The target was the PilT protein domain protein from Granulicella tundricola.

Target sequence: MDLLLDSHPMLWSMYEPERLSPSVASLIFDRTNRLFASLGSIMDISHKAAFHKLPLVGSNVYKLLEQLRKYDCTILPITQPDVLAATALPLIHGDPFDRLYIAQAQRHRLTILTKDEHMKKYDVQTIW

Starting nanobody, numbered sequentially rather than by an antibody scheme: EVQLVESGGGLVQAGGSLRLSCVASGITLGNSIMAWYRQPPGNERDWVATILDTETDYADSVKGRFTVSRDNAKNTLYLQMNSLEPEDTATYYCWDFDDDIWGQGTLVTVSS

In silico complex, binder last:
């Protein structure tokens, strides 16, 4: 199964696995699955840290990137087709990072690991 | 629903101590990224302290006087405040990074 982590399960899988549902945790740690992460998730984390003035979290974003690479997680770049697809989605919710995750999941045929119920309203598979 | 509830604020004399609590419901705190902020009267909300896994960080104005910790058995984040000064008077908030959720705040007044 090809799985796209949004920002929350990405952070939790690295150091807070108990916040994951049992089904999500089993999917992440199953070696037969391929894990993907978006640069959009990294931007989301970085923006939140800056907005709330959290310098400790900002420095740990670079460590997160190194951990993702060590676990063979593919880091998806943000491409022009991704951006165009995200802007064309139905306006079900306004979070630009959620819309980006949905667009990348559709284009790459990925299942999104997310707890966000609004994502279920799009033509994409979600699991939590 | 995720909720954070702060308590332990009150009136204290300069040089005194207080321990603030932030009880979480709807989530398990575990090693989550949590922070304390404060909003002095008539001013913006300022960062005070962060806890990430086993790492802690503090604003320069509180280093050596404040300690952030958590008790996972009680699902509670703490801020131990020592050597309080009138400049520490503020409403104190806890914040959860993952859900971007704030508590309602607890007022600390430090009298001279």
């Amino acid at each position: 199964m090809d799985l796209l982590l949004d920002s929350h399960p990405m952070l939790w899988s690295m150091y807070e696995p108990e916040r994951l549902s049992p089904s999500v945790a089993s999917l992440i740690f199953d070696r037969t699955n391929r894990l993907f992460a978006s640069l959009g998730s990294i931007m989301d984390i970085s923006h939140k840290a800056a907005f709330h003035k959290l310098p400790l979290v900002g420095s740990n974003v670079y460590k997160l990137l190194e951990q993702l690479r060590k676990y063979d997680c593919t880091i998806l770049p943000i491409t022009q087709p991704d951006v165009l697809a995200a802007t064309a989605l139905p306006l079900i919710h306004g979070d630009p990072f959620d819309r980006l995750y949905i667009a990348q999941a559709q284009r790459h045929r990925l299942t999104i690991l997310t707890k966000d119920e609004h994502m279920k309203k799009y033509d994409v598979q979600t699991i939590w | 629903e995720v909720q954070l509830v702060e308590s332990g604020g009150g009136l204290v004399q300069a040089g005194g101590s207080l321990r603030l609590s932030c009880v979480a419901s709807g989530i398990t705190l575990g090693n989550s990224i949590m922070a304390w902020y404060r909003q002095p009267p008539g001013n913006e909300r300022d960062w005070v302290a962060t806890i990430l896994d086993t790492e802690t960080d503090y604003a320069d104005s509180v280093k050596g006087r404040f300690t952030v910790s958590r008790d996972n058995a009680k699902n509670t984040l703490y801020l131990q405040m020592n050597s309080l000064e009138p400049e520490d008077t503020a409403t104190y908030y806890c914040w959860d990074f993952d859900d971007d959720i704030w508590g309602q705040g607890t007022l600390v007044t430090v009298s001279s």

All structures and binding effects described here came from a prediction model, not from laboratory measurement.

## Mutant 1

The first mutant combined I27P+L29G in the binder's CDR1 with D98S+D99Y in CDR3. The starting design, which served as the template, had no reliable pose, so the old residues had no assignable contacts. Computed binding stayed about level. The mutant could not be placed with confidence either, and the template was kept.

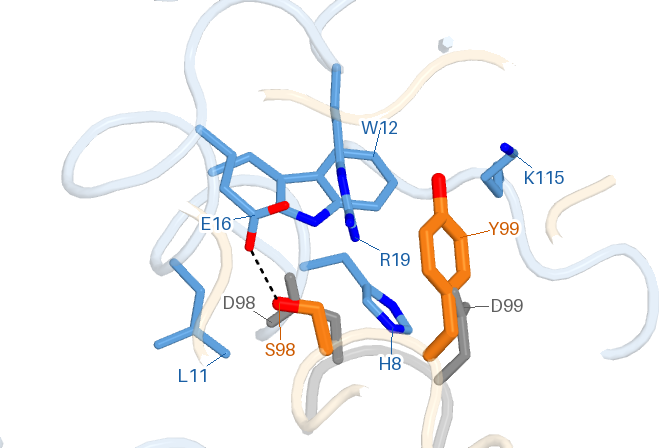
D98S+D99Y near target H8, W12 and K115, with old side chains gray, new ones orange and target residues blue. Throughout, dashed lines are the polar contacts of just the one model drawn; the text goes by what most predictions agree on, which may be fewer bonds.

## Mutant 2

D100W exchanged a CDR3 acid with no known partner for a large aromatic. The modelled interaction got weaker, and the substitution was dropped. Neither version had a dependable pose to explain why.

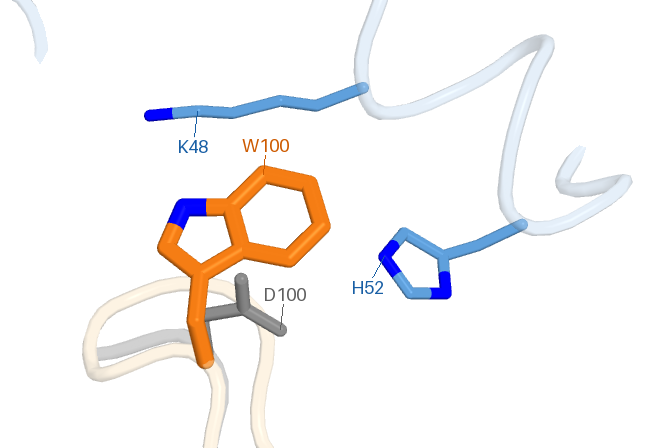
D100W with target K48 and H52.

## Mutant 3

A35Y+T56M+D57W+D100Q touched all three CDRs, at positions whose contacts were unknown. By the model, this mutant was less likely to bind. Its pose was also uncertain, so no single substitution could be blamed, and all were discarded.

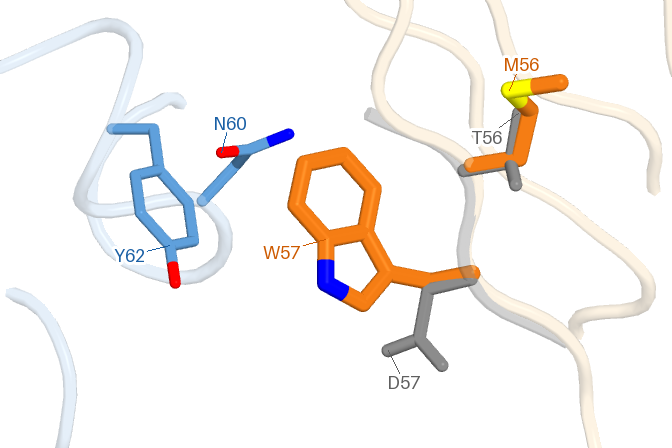
D57W+T56M with target N60 and Y62, the old binder laid onto the new pose.

## Mutant 4

F97Q put a polar amide in place of a CDR3 phenyl ring that had no established contacts. The result was a predicted loss, and F97 stayed. Removing hydrophobic surface may have been the cost, though no reliable pose supported that reading.

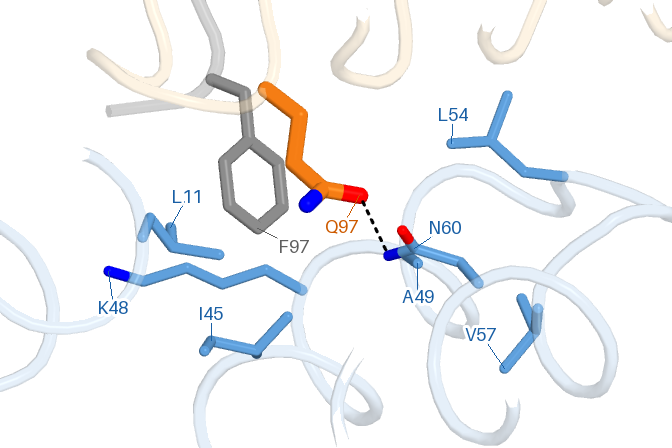
F97Q among target L11, I45, K48 and L54.

## Mutant 5

T50Y enlarged a CDR2 threonine, likewise without known partners. Computed binding went up, and the mutant became the template. The binder now had a credible pose, with Y50 lying against target W12, L54 and L56. The ring probably helped settle a poorly anchored binder by reaching this hydrophobic patch.

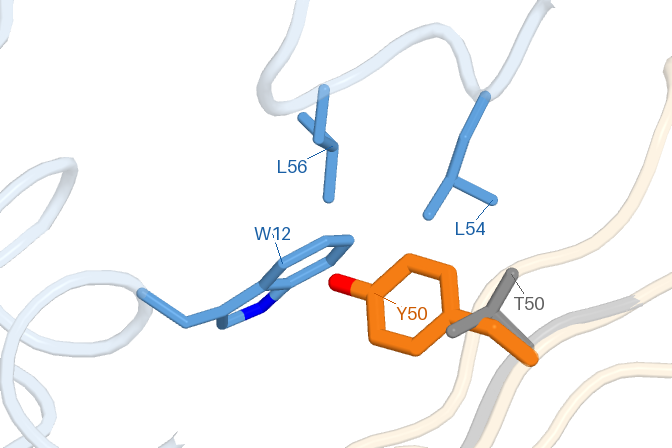
T50Y with target W12, L54 and L56, the old binder laid onto the new pose.

## Mutant 6

D98Y replaced a CDR3 aspartate that rested against target H8 and hydrogen-bonded to it, while also making a backbone hydrogen bond to target K48. The modelled interaction weakened, so D98 was retained. The pose became uncertain again, suggesting that tyrosine was too bulky for this polar spot.

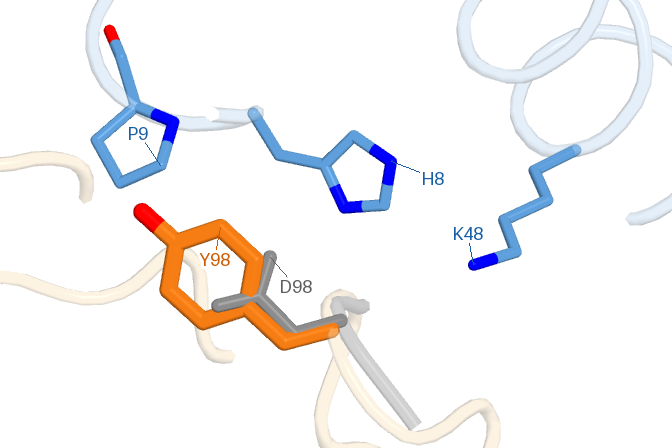
D98Y with target H8, P9 and K48, the mutant laid onto the earlier pose.

## Mutant 7

T54F altered a CDR2 residue that had no consistent contact with the target. It brought a predicted gain and was carried forward. F54 made no consistent contact either, so the interface offered no direct explanation.

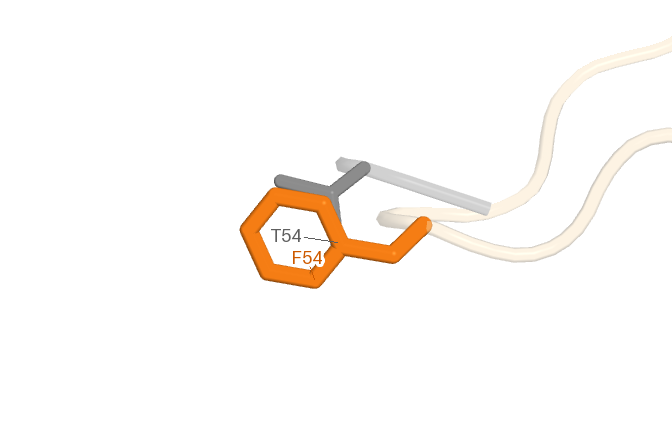
T54F, with no target residue near enough to be drawn.

## Mutant 8

G26K+G30L+L52Q+F97Y spanned all three loops. Binder G26 had grazed target H118, and G30 had a backbone hydrogen bond to K115. Binder L52 had lain against target W12 and Y15, and F97 against I45, K48 and L54, with a backbone bond to K48.

Computed binding fell sharply, and the set was rejected. No reliable pose remained. Added polarity at two hydrophobic contacts was a plausible cause, but so was the loss of the flexible glycines.

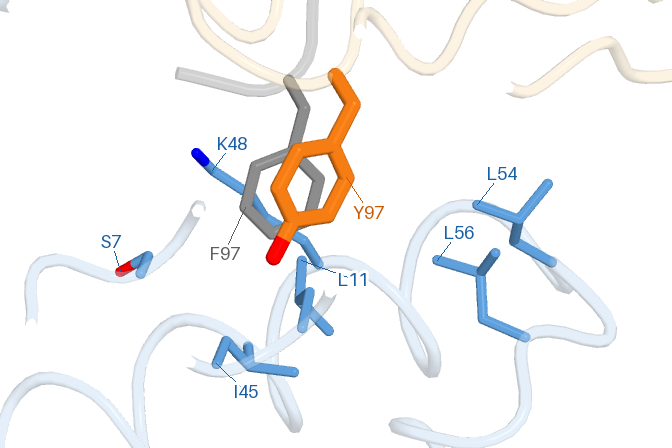
F97Y with target I45, K48, L54 and L56.

## Mutant 9

F97T, made alone, removed the binder ring that sat among target I45, K48 and L54. The predicted loss was large, and the template stood. The model could no longer place the binder. Threonine, like glutamine earlier, presumably could not cover the greasy surface formed by the two aliphatic residues and the lysine's carbon chain.

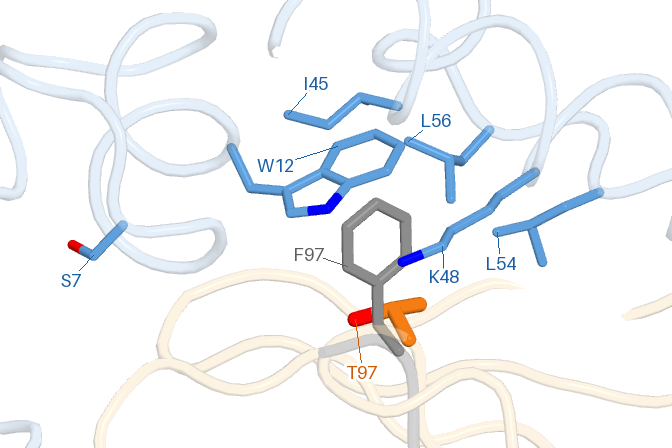
F97T with target I45, K48, L54 and L56.

## Mutant 10

T28D+E55W paired a CDR1 position that had no lasting contact with a CDR2 glutamate that touched target Y15 and formed a salt bridge with R19. The modelled interaction got stronger, and both substitutions entered the template.

D28 stayed clear of the target, while W55 packed against its W12, Y15 and E16. Binder N31 and Y50 gained hydrogen bonds to target K115 and Y15 respectively, and F97 reached target L56. Burying the indole probably outweighed the lost salt bridge, although W55 was not tested alone.

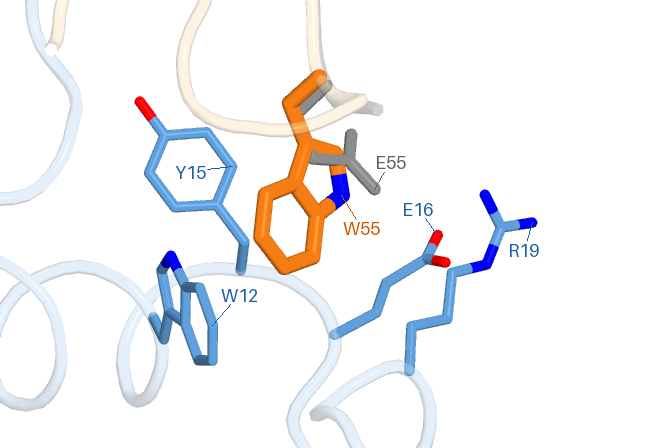
E55W with target W12, Y15, E16 and R19.

## Mutant 11

D53L swapped a CDR2 aspartate lying against target W12 for leucine. Computed binding hardly moved, and the template was unchanged. L53 touched target W12 and R19, and binder residues 53 to 55 formed backbone hydrogen bonds to E16. However, binder Y50 lost its bond to Y15 and L52 left W12, so gains and losses may have cancelled.

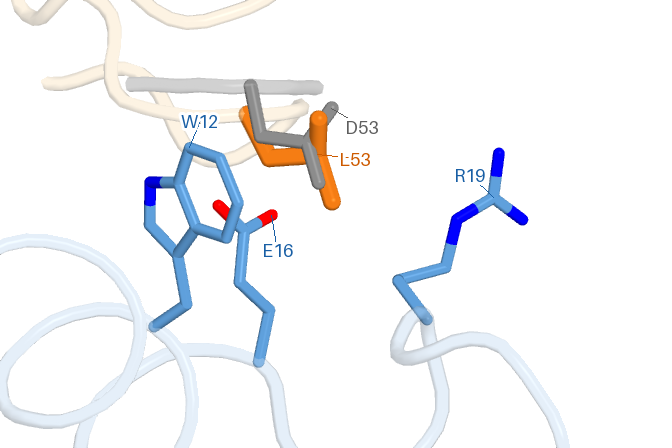
D53L with target W12, E16 and R19.

## Mutant 12

S32A removed the hydroxyl from a CDR1 serine that only brushed target H8. By the model, the mutant was about as likely to bind as the template, and it was not adopted. A32 had no steady partner, and the serine's faint contact had apparently mattered little.

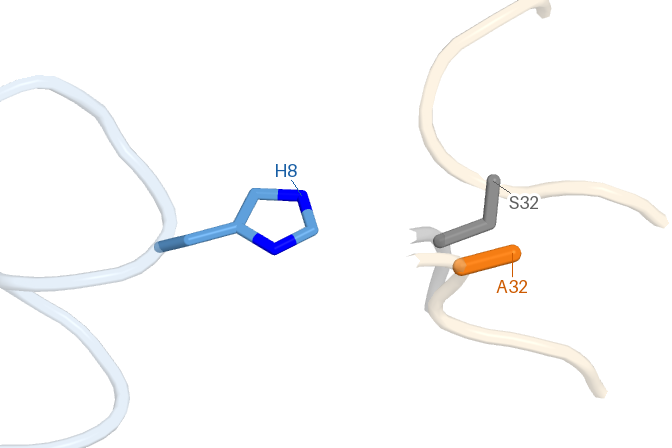
S32A with target H8.

## Mutant 13

D98N neutralized the binder aspartate that was hydrogen-bonded to target H8 and K48. There was no clear predicted gain or loss, and D98 remained. N98 kept the backbone bond to K48 but let go of H8, which binder L52 now touched. Set beside D98Y, this suggested that compact size mattered more here than charge.

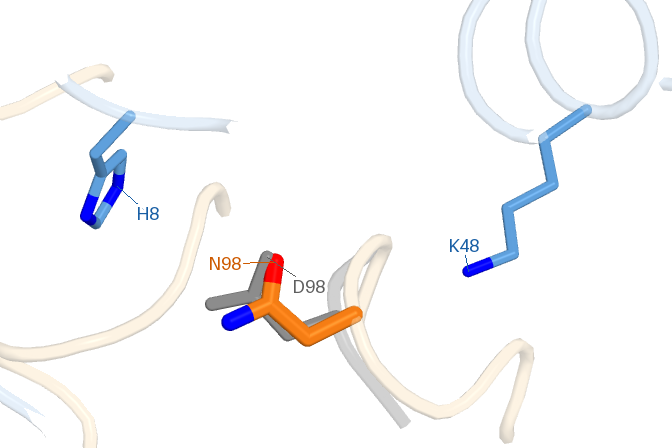
D98N with target H8 and K48.

## Mutant 14

Y50V shortened the binder tyrosine, which by then hydrogen-bonded to target Y15 and packed against L54 and L56. The modelled interaction held steady, and the template was kept. V50 touched only target L54, but binder residues 53 to 55 gained backbone bonds to E16. With F54 and W55 present, the loop seemed able to compensate for the missing ring.

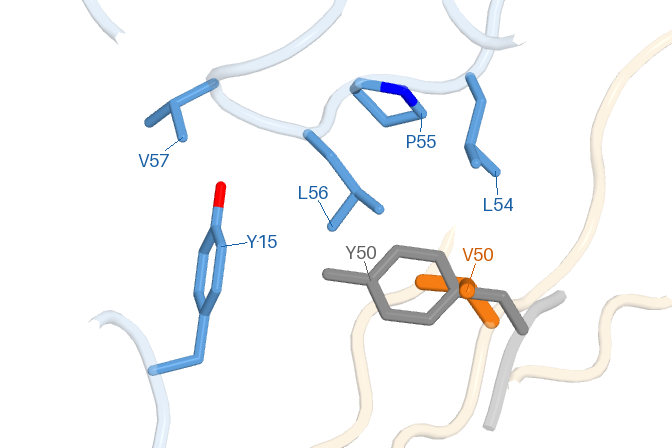
Y50V with target Y15, L54, P55 and L56.

## Mutant 15

G30S+S32A+Y50T+D53L changed CDR1 and CDR2 together. Binder G30 and S32 had skimmed target K115 and H8 respectively, Y50 had contacted Y15, L54 and L56, and D53 had rested on W12. Computed binding rose, making this mutant the template.

S30 still grazed target K115, A32 had no steady contact, and the restored T50 only brushed target L54. Binder L53 packed on W12, and residues 53 to 55 made backbone bonds to E16. Binder N31 gave up its bond to K115 and picked up W12, which L52 left. S32A and D53L had each been neutral alone, so the benefit may have come from the combination or from the two substitutions never tested singly.

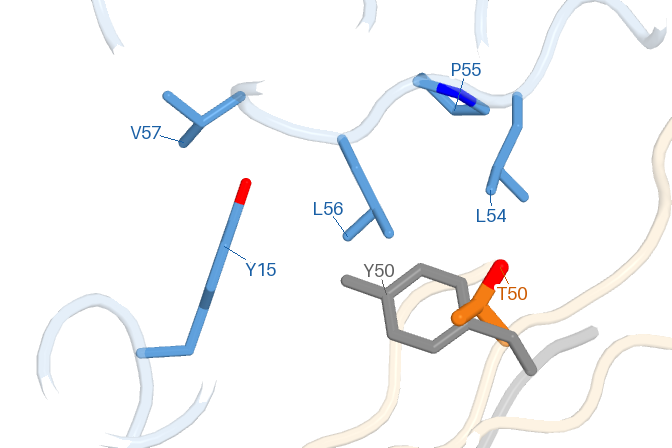
Y50T with target Y15, L54, P55 and L56.

## Mutant 16

L52Y enlarged the CDR2 leucine that lay against target Y15. The mutant was far less likely to bind, by the model, and was set aside. Y52 packed on target P9 and W12 and hydrogen-bonded to the P9 backbone, but the pose shifted. Binder N31 and L53 lost W12, and L53 also lost its bond to E16. The ring probably did not fit the leucine's space.

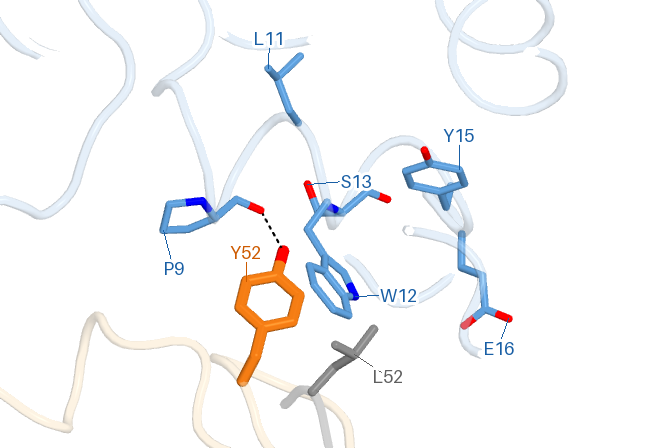
L52Y with target P9, W12, Y15 and E16.

## Mutant 17

S30G+L53G+F54G+W55E mainly concerned the CDR2 tip. Binder S30 had grazed target K115, L53 had packed on W12, F54 on R19, and W55 on Y15, E16 and L56. All three tip residues had backbone bonds to E16.

A large predicted loss followed, and the template stood. G30 had no steady contact and G53 only faint ones. G54 and E55 kept their backbone bonds, but E55 put a negative charge beside target E16. Lost packing, a floppier loop and repulsion could all have contributed.

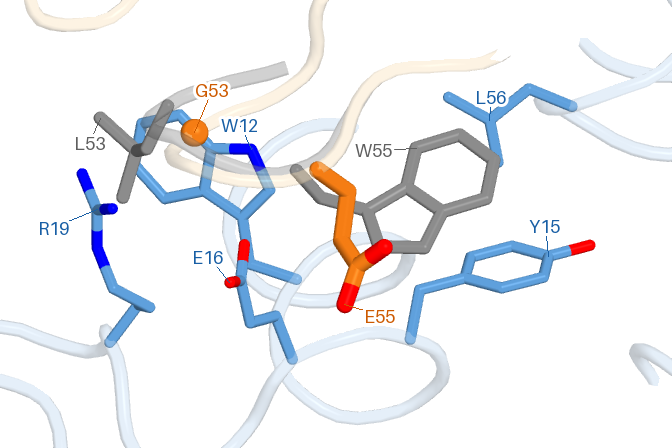
W55E+L53G with target W12, Y15, E16, R19 and L56.

## Mutant 18

I33V+L53V trimmed binder I33, which packed on target H8, and L53, which lay on W12 and bonded to E16 through its backbone. Computed binding went down, so neither was kept. V53 preserved its contacts, whereas V33 only grazed target H8 and L11. This pointed toward position 33, without isolating it.

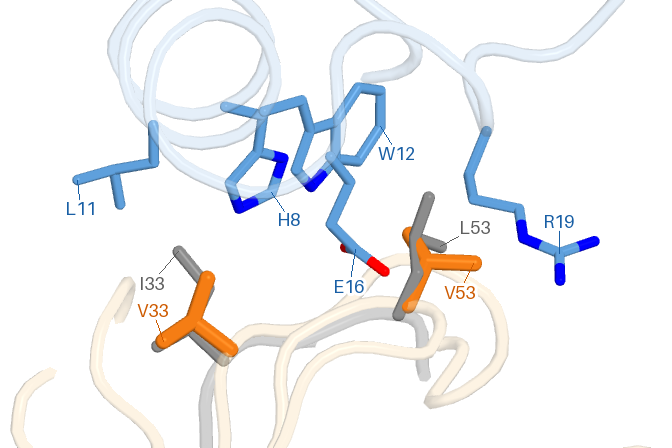
L53V+I33V with target H8, L11, W12 and E16.

## Mutant 19

L52R placed a long, charged side chain where the binder's leucine met target Y15. The modelled interaction became much weaker, and L52 stayed. No dependable pose survived. Along with the tyrosine and glutamine mutants, this suggested a snug site suited to a medium-sized nonpolar residue.

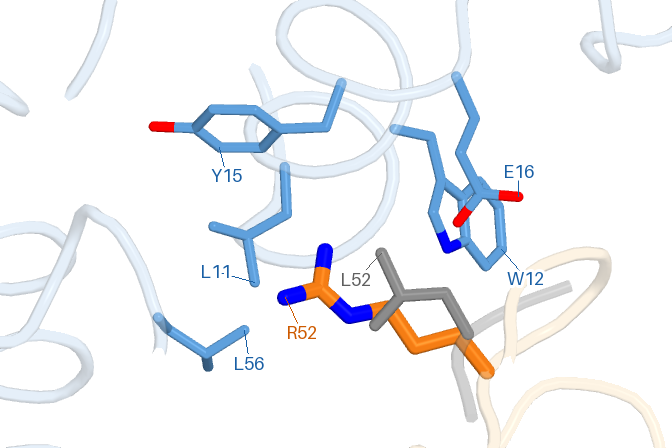
L52R with target L11, W12, Y15, E16 and L56.

## The best design and the target's preferences

Mutant 15 was the best overall, differing from the start by T28D+G30S+S32A+D53L+T54F+E55W. Its predicted binding was far better than the starting design's, though the modelled interface earned only moderate confidence.

Final sequence: EVQLVESGGGLVQAGGSLRLSCVASGIDLSNAIMAWYRQPPGNERDWVATILLFWTDYADSVKGRFTVSRDNAKNTLYLQMNSLEPEDTATYYCWDFDDDIWGQGTLVTVSS

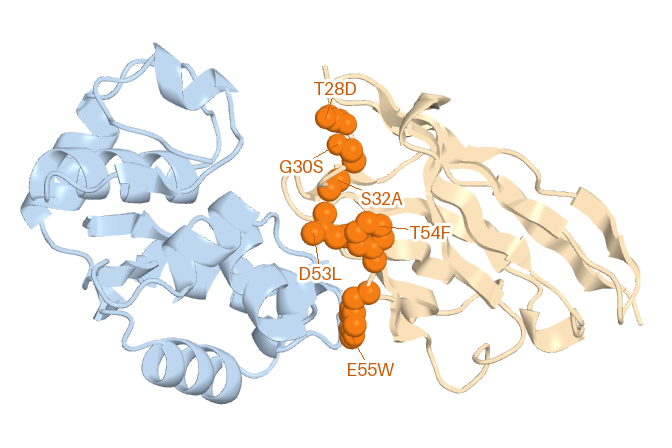
The final complex, with the target pale blue, the binder pale orange and side chains that differ from the start as orange spheres.

The predictions favored hydrophobic coverage of two target regions. At target I45, K48 and L54, the binder's F97 did better than either small or polar replacement. Around target W12, Y15 and R19, they favored leucine at binder position 52 and a CDR2 tip of L53, F54 and W55, with backbone hydrogen bonds to target E16. Tyrosine at binder position 50 helped early but later proved dispensable in the model.

Beside target H8, the model accepted a compact polar residue, aspartate or asparagine, at binder position 98, and it probably preferred isoleucine to valine at 33. Target H52 was enclosed by binder Y37, W95, D100 and W102, while binder E44 formed a salt bridge with target K53 and W47 lay on P55. None of those binder residues was varied once a credible pose existed, so their importance remained untested.

The predictions argued against bulky or polar residues at binder position 52, giving up phenylalanine at 97, placing tyrosine at 98, and reducing the CDR2 tip to glycines with an acid next to target E16.